Interface effects of sequence edits in a nanobody designed against Arabidopsis PI4KG6

The target was Arabidopsis thaliana phosphatidylinositol 4-kinase gamma 6 (PI4KG6), possibly a single domain of it: GVEPIPVNGGLGGAYYFRDEKGQSVAIVKPTDEEPFAPNNPKGFVGKALGQPGLKPSVRVGETGFREVAAYLLDYDHFANVPPTALVKITHSVFNVNDGMDGNKSREKKKLVSSKIASFQKFVPHDFDASDHGTSSFPVASVHRIGILDIRILNTDRHGGNLLVKKLDDGGVGRFGQVELIPIDHGLCLPETLEDPYFEWIHWPQASIPFSEEELDYIQSLDPVKDCEMLRRELPMIREACLRVLVLCTVFLKEAAVFGLCLAEIGEMMTREFRAGEEEPSELEMLCIEAKRLTTEQDVLSP

The starting binder was a 122-residue nanobody: EVQLVESGGGLVQPGGSLTLSCAASGFTVSEDYLAWYRQAPGKKRELVAGIYSGGSTVYMDSVKGRFTISRDNAKNSVYLQMNSLRAEDTAVYYCAAGYSWTSLYYYGMDVWGQGTLVTVSS

Co-folded model of the target and the binder:
């Protein structure tokens, strides 16, 4: 191919990799160019890899495996996450900042010839959801993306992270209108319960009950098998991230069986701001109560 | 006062076995990324084996099937079991810890032991 092009948007380093015709085929995000990481090309530096990052429960340098995890958890491409892998790439276009940021900079010079990065298939699209009215989005697409977001406790699902593609002759989706493609999963699977951000809570599609197909998919989810797969495919993943996945998946399964819609489930997971202070979510309160009851040979809530 | 102290090095015949131990103090081995590196005379230090915070392991190709890294959380220690030793395994072996999983590959480990010499010779 041709020379990769740095991406202008976002807080971290990202690059379009292109074929010999100059068409983008992948987006690459090096782990050491994330916000606050040592080689961030956009001035957001100041932390070491492994320290708490933009979200306290997501460490600097660890969003790449989260991108891959979201793809791996998207069984049967149910939510339509683009193919994503964690790769080792050497390229001169990648950013290297000067600096004595502690004892690690000398070791970094030998290792800078290659970087660990997330490598995601580029999906041609027309705009993102922040630039498009949401009422026309297919109900099933919103539900499928929301189901994934709940499982992974996505803290960053805003309209800018949903690509919109007008359907054509090679189309995907049932209705022939638009195809939604969820991206930017680097702030999922936090190490503790946090306040998620689910913009779709306010969309009319989220208030429509789950279909039989969606309920079958939800009930087929097995968080123990999810964790076994992630430990195998992403051996660097922290156990705290996996505990969050298990909790959120179990919650989703119980809530869906009880008859809650996507919006109701999302609301139970979201913190509220009252009297100038943030309050725990209903899910967090359930977990607090379950922990309090552990010494009584505890009956955990559903 | 974060420290890693290796022990168990020595002289061994080809085909023999040796167990290296690494005692950690000042931090908990279960929460960090741990590895064994080695440096032979005239060569650069290289990763031998690593263990992630979740317990998964990685090995360099030449030691797969012969070496096993393990962790004992109760003793706050890391081990390298070396079997079927060869002359080319002769090196100073270092125990190391890192706060990020990329320490194994990119930035080098945050804490290093002093090293223990392993000599494989008839």
């Amino acid at each position: 191919g041709v020379e990769p092009i740095p991406v202008n948007g976002g807080l971290g380093g990202a690059y379009y990799f292109r074929d010999e015709k100059g068409q983008s085929v992948a987006i690459v995000k090096p782990t050491d160019e994330e916000p606050f990481a040592p080689n961030n090309p956009k001035g957001f530096v100041g932390k070491a890899l492994g320290q708490p990052g933009l979200k306290p429960s997501v460490r600097v340098g660890e969003t790449g495996f989260r991108e891959v995890a979201a793809y791996l958890l998207d069984y049967d491409h149910f939510a339509n996450v683009p193919p994503t892998a964690l790769v080792k790439i050497t390229h001169s276009v990648f950013n290297v900042n000067d600096g004595m940021d502690g004892n690690k900079s000398r070791e970094k010079k030998k290792l800078v010839s290659s970087k660990i990065a997330s490598f995601q298939k580029f999906v041609p699209h027309d705009f993102d959801a922040s630039d498009h009215g949401t009422s026309s989005f297919p109900v099933a697409s919103v539900h499928r993306i929301g189901i994934l977001d709940i499982r992974i406790l996505n803290t960053d699902r805003h309209g800018g992270n949903l690509l919109v593609k007008k359907l054509d002759d090679g189309g995907v989706g049932r209705f022939g209108q638009v195809e939604l493609i969820p991206i930017d999963h680097g702030l999922c699977l936090p190490e503790t319960l946090e306040d998620p951000y689910f913009e779709w809570i306010h969309w009319p599609q989220a208030s429509i009950p789950f279909s039989e197909e969606e309920l079958d998919y939800i009930q087929s989810l097995d968080p123990v098998k999810d964790c076994e797969m992630l430990r195998r495919e992403l051996p660097m993943i922290r156990e705290a991230c996996l505990r969050v996945l298990v909790l959120c998946t179990v919650f989703l399964k119980e809530a869906a069986v009880f008859g809650l819609c996507l919006a109701e489930i999302g609301e139970m997971m979201t913190r509220e701001f009252r009297a100038g202070e943030e309050e725990p979510s209903e899910l967090e309160m359930l977990c607090i109560e379950a922990k309090r009851l552990t010494t009584e040979q505890d009956v955990l809530s559903p | 006062e974060v420290q890693l102290v290796e022990s168990g090095g020595g002289l061994v015949q080809p085909g023999g076995s040796l167990t290296l131990s690494c005692a950690a103090s000042g931090f908990t081995v279960s929460e960090d990324y741990l590895a064994w590196y080695r440096q032979a005379p005239g060569k650069k230090r290289e990763l031998v084996a690593g263990i992630y915070s979740g317990g998964s392991t990685v090995y360099m190709d030449s030691v797969k099937g012969r070496f096993t890294i393990s962790r004992d959380n109760a003793k706050n220690s890391v081990y390298l079991q070396m079997n079927s030793l060869r002359a080319e395994d002769t090196a100073v072996y270092y125990c190391a810890a890192g706060y990020s999983w990329t320490s194994l590959y990119y930035y080098g480990m945050d804490v290093w032991g002093q090293g223990t010499l392993v000599t494989v010779s008839s």

The site comprised a target loop from Pro235 to Arg238, a hydrophobic patch around Phe65, Leu86 and Ile116, and loop residues including Leu49 and Arg59. The nanobody faced it with all three complementarity-determining regions (CDRs). Numbering ran sequentially along each chain and followed no antibody scheme. All structures and effects reported here were computed predictions, not measurements. Each mutant was made from, and compared with, the best design up to that point, called the baseline.

The predicted affinity conferred by p.Tyr33Val + p.Trp101Tyr + p.Tyr106Leu + p.Tyr107Trp + p.Asp110Gln trailed that of the starting design. In CDR1, Tyr33 had hydrogen-bonded to target Met236 and Arg238. In CDR3, Trp101 had lain against the hydrophobic patch, Tyr106 had hydrogen-bonded to the target backbone from Ser114 to Ile116, Tyr107 had contacted target Asp32 and Leu49, and Asp110 had formed a salt bridge with target Lys104. The mutant could not be placed reliably. Disturbing so many contacts probably caused the loss, but no single edit could be blamed.

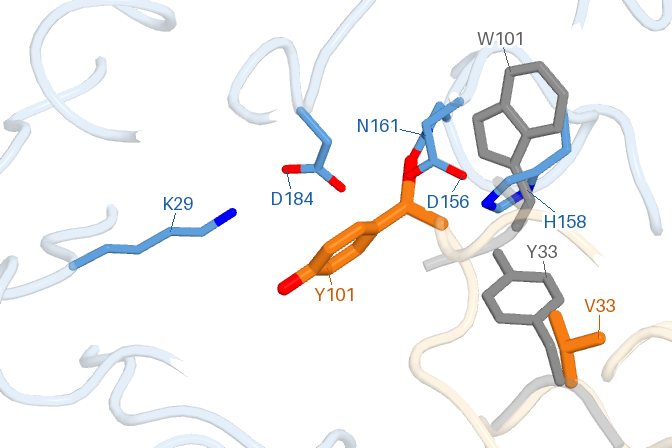
The edits p.Trp101Tyr + p.Tyr33Val near target Lys29, Asp156, His158, Asn161 and Asp184, with the old binder overlaid on the new pose (old side chains gray, new ones orange, target residues blue). The close-ups each come from a single predicted structure, whose polar contacts are dashed; the discussion ignores those that don't recur across predictions.

After p.Val58Thr + p.Met60Ala + p.Tyr107Glu + p.Met109Phe + p.Val111Tyr, the predicted affinity was higher, and this mutant became the baseline. Binder position 107 gave up its contacts with target Asp32 and Leu49, and Tyr106 stopped packing against target Ser114. The other edited positions, in CDR2 (58), the framework (60) and CDR3 (109 and 111), made no persistent contact before or after. The contacts did not explain the gain, although Tyr107 was evidently dispensable in this combination.

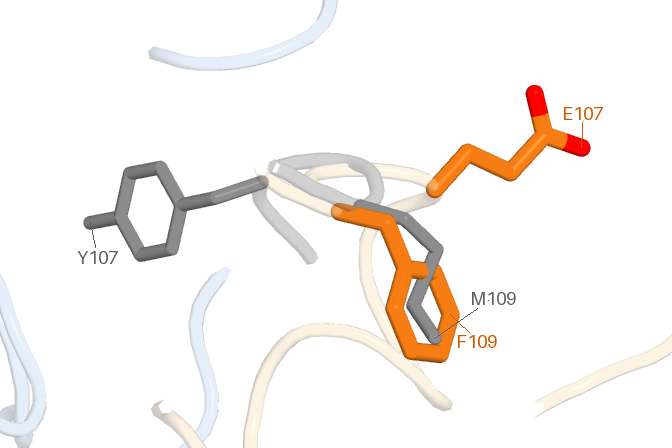
The edits p.Tyr107Glu + p.Met109Phe, with the old binder overlaid on the new pose.

Modelling estimated that p.Ser56Phe + p.Trp101Val greatly diminished binding. Ser56 in CDR2 had rested against target Pro235. Trp101 had spanned target Thr31, Glu62, Phe65, Leu86, Ile116 and Met236 while hydrogen-bonding to the Gly61 backbone. No dependable binding mode remained. Valine offers neither the broad surface of an indole nor its hydrogen-bond donor, and phenylalanine may have crowded Pro235, so either edit could have contributed.

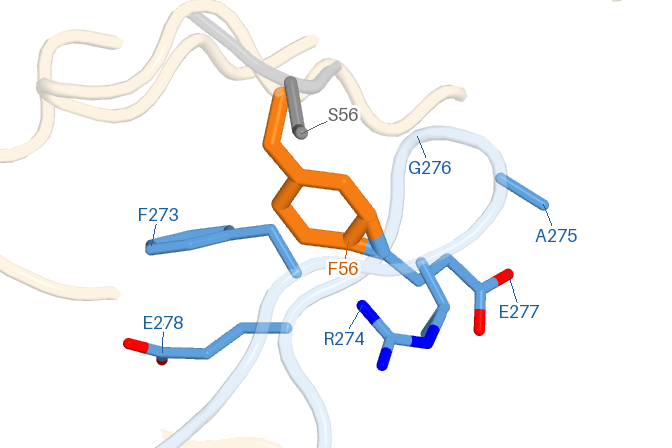
The edit p.Ser56Phe near target Phe273 to Glu278, with the old binder overlaid on the new pose.

With p.Ser100Trp alone, the computed affinity was sharply lowered relative to the baseline. This CDR3 serine had touched target Leu49, whereas the mutant had no well-defined position on the target. A large ring probably could not be accommodated here without unseating the adjacent Trp101.

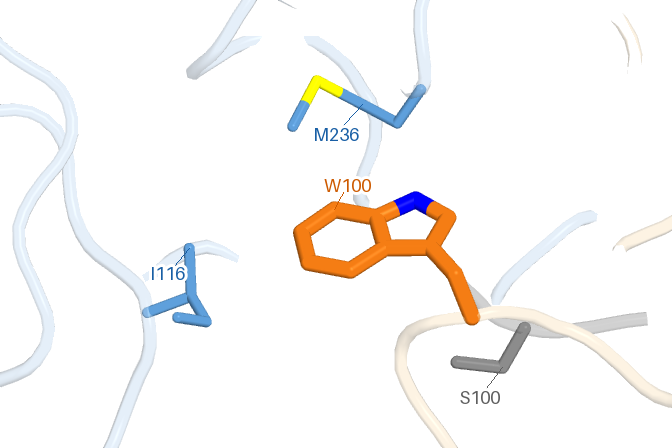
The edit p.Ser100Trp near target Ile116 and Met236, with the old binder overlaid on the new pose.

The mutant p.Glu31Asp + p.Thr58Val + p.Leu104Phe was predicted to bind on par with the baseline and was not retained. In CDR1, Asp31 kept the hydrogen bond that Glu31 had made to target Arg238, consistent with that bond using the binder's backbone. Positions 58 and 104 stayed out of regular contact. Binder Tyr106 gained contacts with target Thr31, Asp32 and Leu49, without net benefit.

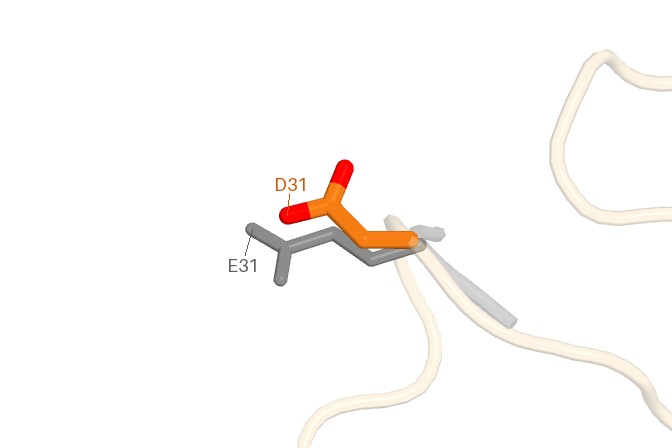
The edit p.Glu31Asp in close-up.

When p.Thr58Val + p.Ser103Ala was tried, modelled binding rose, and both edits entered the baseline. Neither the restored valine in CDR2 nor position 103 in CDR3 held a contact with the target, and neither had the residues they replaced. An indirect effect on loop shape was possible, but the contacts offered no explanation.

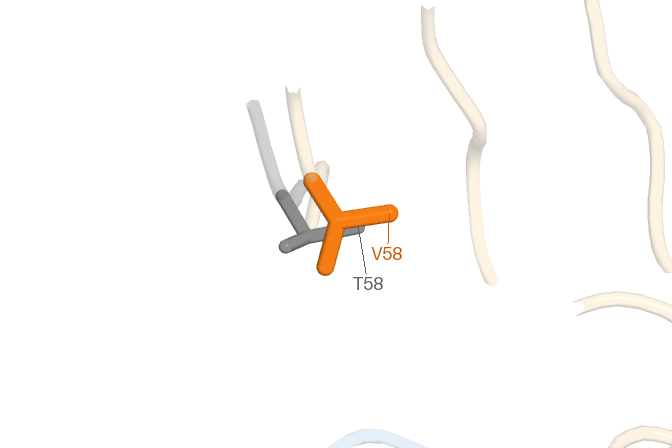
The edit p.Thr58Val in close-up.

The predicted affinity conferred by p.Leu104Phe roughly equalled that of the baseline, which was kept. Neither side chain at this CDR3 position engaged the target consistently, which probably explained the tolerance. Binder Tyr106 gained packing against target Leu49 to no evident advantage.

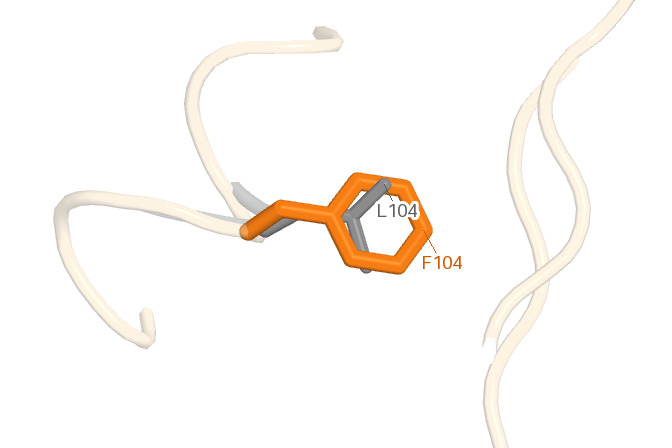
The edit p.Leu104Phe in close-up.

After p.Asp32Asn, the expected affinity was about the same, and the baseline stood. Binder Asp32 in CDR1 had formed salt bridges with target Arg59 and Arg238, whereas the neutral amide hydrogen-bonded only to Arg59. Arg238 also lost contacts with binder Glu31, Tyr33 and Tyr99, and Glu31 came near the like-charged target Glu191. However, Ser53 in CDR2 now packed against Arg238 and hydrogen-bonded to the target Met236 backbone. The gains and losses appeared to cancel.

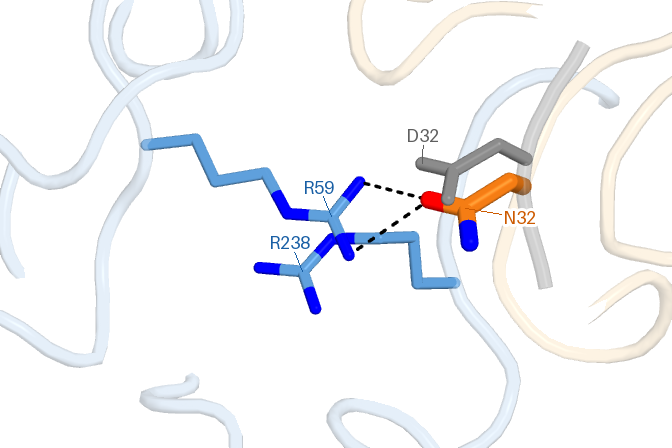
The edit p.Asp32Asn with target Arg59 and Arg238.

Modelling estimated that p.Glu31Asp + p.Asp32Asn boosted binding, and the pair was carried forward. Asn32 again hydrogen-bonded to target Arg59, Ser53 made the same new contacts, and the binder Tyr99 backbone switched its hydrogen bond from Arg238 to Arg59. In place of the backbone bond from Glu31 to Arg238, Asp31 packed against target Arg238 and Glu239 and hydrogen-bonded to the backbone of Glu239 and Ala240.

Comparison with the preceding mutant isolated the benefit of Asp31 when Asn32 was present. Aspartate is well suited to accepting backbone hydrogen bonds at the start of a helix, as it may have done here. The earlier mutant with Asp31 beside Asp32 had shown neither these bonds nor a gain, suggesting that the two edits worked together.

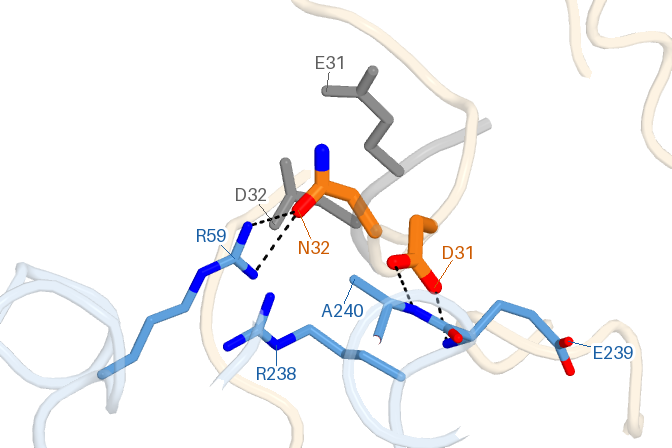
The edits p.Glu31Asp + p.Asp32Asn with target Arg59, Arg238, Glu239 and Ala240.

For p.Leu34Met + p.Ala103Ser + p.Leu104Phe, the computed affinity was probably lowered, and the edits were dropped. Position 34 in CDR1 and the two CDR3 positions lacked stable target contacts in either design. Elsewhere, binder Asp31 lost its packing and its bond to target Glu239, and framework Lys44 approached target Lys108, although Tyr106 gained contacts with target Thr31 and Asp32. Met34 may have shifted CDR1, but its effect was not isolated.

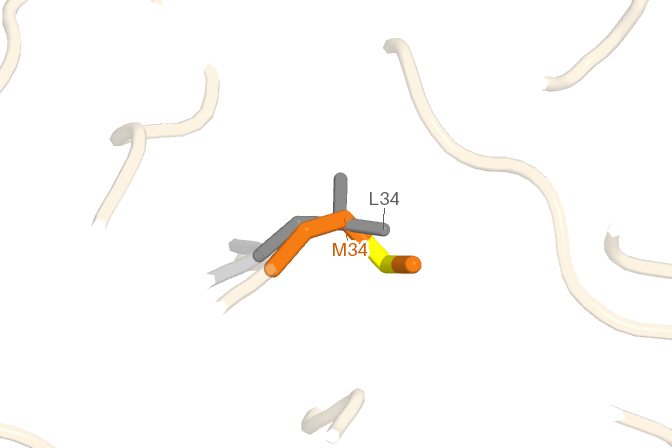
The edit p.Leu34Met in close-up.

The mutant p.Val58Ile + p.Ala103Ser + p.Leu104Phe was predicted to bind about as tightly as the baseline and did not replace it. None of these CDR2 and CDR3 residues maintained contact with the target, before or after editing. Added packing of binder Tyr33 against target Arg238, and of Tyr106 against target Leu49, brought no clear gain.

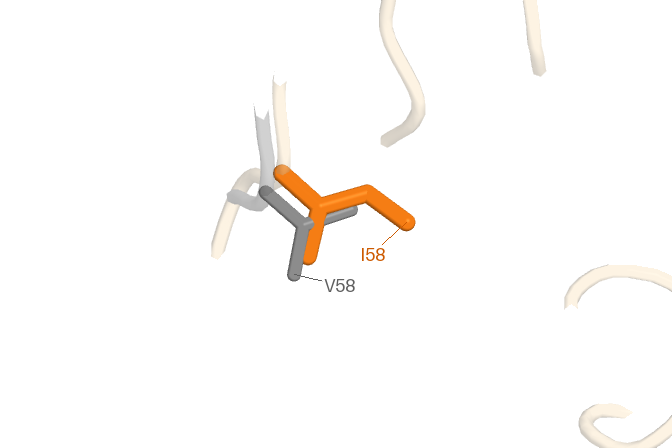
The edit p.Val58Ile in close-up.

When p.Ala103Ser + p.Leu104Phe + p.Gly108Ser was tried, modelled binding held steady, leaving the baseline unchanged. All three CDR3 positions remained without lasting target contacts. Binder Asp31 again lost its packing and its bond to target Glu239, but target Arg238 regained hydrogen bonds with the backbones of binder residues 31 and 99, along with packing from Tyr33. These contacts may have compensated.

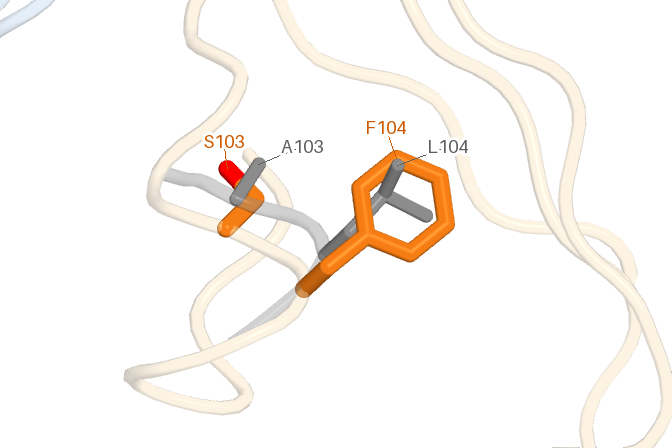
The edits p.Ala103Ser + p.Leu104Phe in close-up.

The predicted affinity conferred by p.Gly54Val + p.Trp101Leu fell far below that of the baseline. Gly54 in CDR2 had only grazed target Pro235, Ile237 and Glu239, while Trp101 had covered the hydrophobic patch and bonded to target Gly61. The mutant found no convincing placement. Leucine, though hydrophobic, lacks the reach and hydrogen-bond donor of tryptophan, an explanation consistent with the valine result. A branched side chain at 54 could also have strained CDR2 or crowded the target.

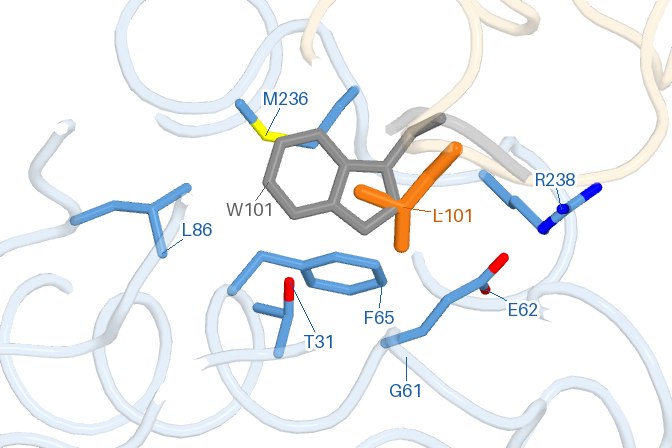
The edit p.Trp101Leu with target Thr31, Gly61, Glu62, Phe65, Leu86, Met236 and Arg238.

After p.Ser56Glu + p.Ala103Ser + p.Leu104Phe, the predicted affinity was much lower. Binder Ser56 had made light contact with target Arg231 and Pro235, while positions 103 and 104 had made none consistently. The mutant's orientation on the target was uncertain. Because the two CDR3 edits had been tolerated in other combinations, Glu56 was the likeliest cause. Despite the nearby arginine, a longer side chain may not have fitted beside Pro235, as was also suspected for phenylalanine.

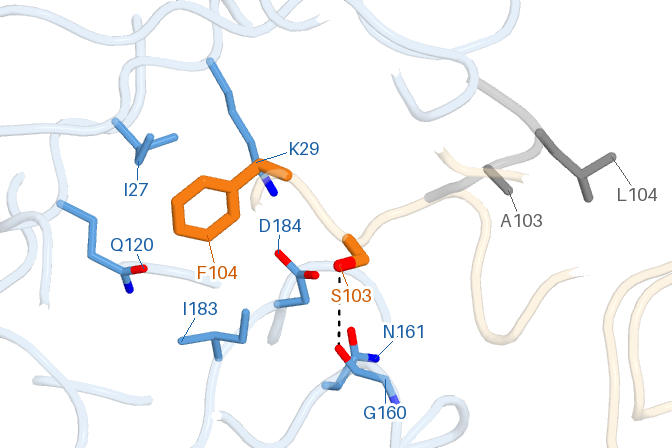
The edits p.Leu104Phe + p.Ala103Ser near target Ile27, Lys29, Gln120, Asn161 and Asp184, with the old binder overlaid on the new pose.

The best design overall carried p.Glu31Asp + p.Asp32Asn + p.Met60Ala + p.Ser103Ala + p.Tyr107Glu + p.Met109Phe + p.Val111Tyr, with position 58 back at its original valine. It was predicted to bind far better than the start, with moderate confidence in the modelled interface. Its sequence was: EVQLVESGGGLVQPGGSLTLSCAASGFTVSDNYLAWYRQAPGKKRELVAGIYSGGSTVYADSVKGRFTISRDNAKNSVYLQMNSLRAEDTAVYYCAAGYSWTALYYEGFDYWGQGTLVTVSS

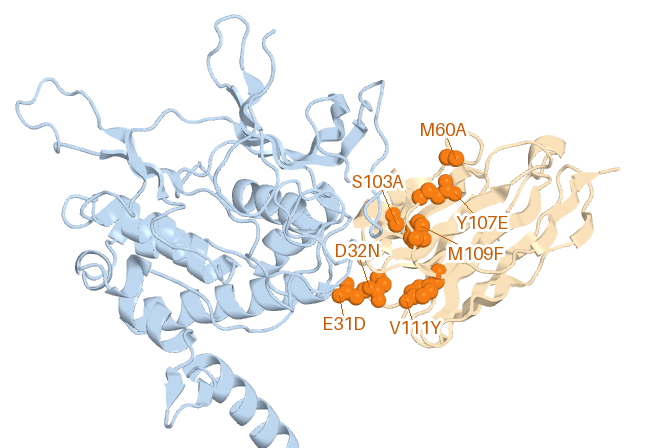
The whole final complex, with the target pale blue, the binder pale orange and the side chains that differ from the start as orange spheres.

Taken together, the predictions favored a binder that held both the hydrophobic patch and the target segment from Pro235 to Ala240. In CDR3, this meant tryptophan at 101 to cover the patch and bond to target Gly61, a small residue at 100 beside target Leu49, tyrosine at 99 against target Gly50 and Arg59, and tyrosines at 105 and 106 against target Ile116. In CDR1, they favored the short acid Asp31 at the backbone of target Glu239 and Ala240, paired with neutral Asn32 at target Arg59. Binder Tyr33, Tyr52 and Ser53 supplied packing and hydrogen bonds around target Met236. Positions 58 and 104 tolerated the hydrophobic exchanges tried, and extra contacts alone did not ensure a gain. The predictions argued against bulk at binder position 100 and, on the evidence of combined edits only, against replacing Trp101 or enlarging Gly54 or Ser56.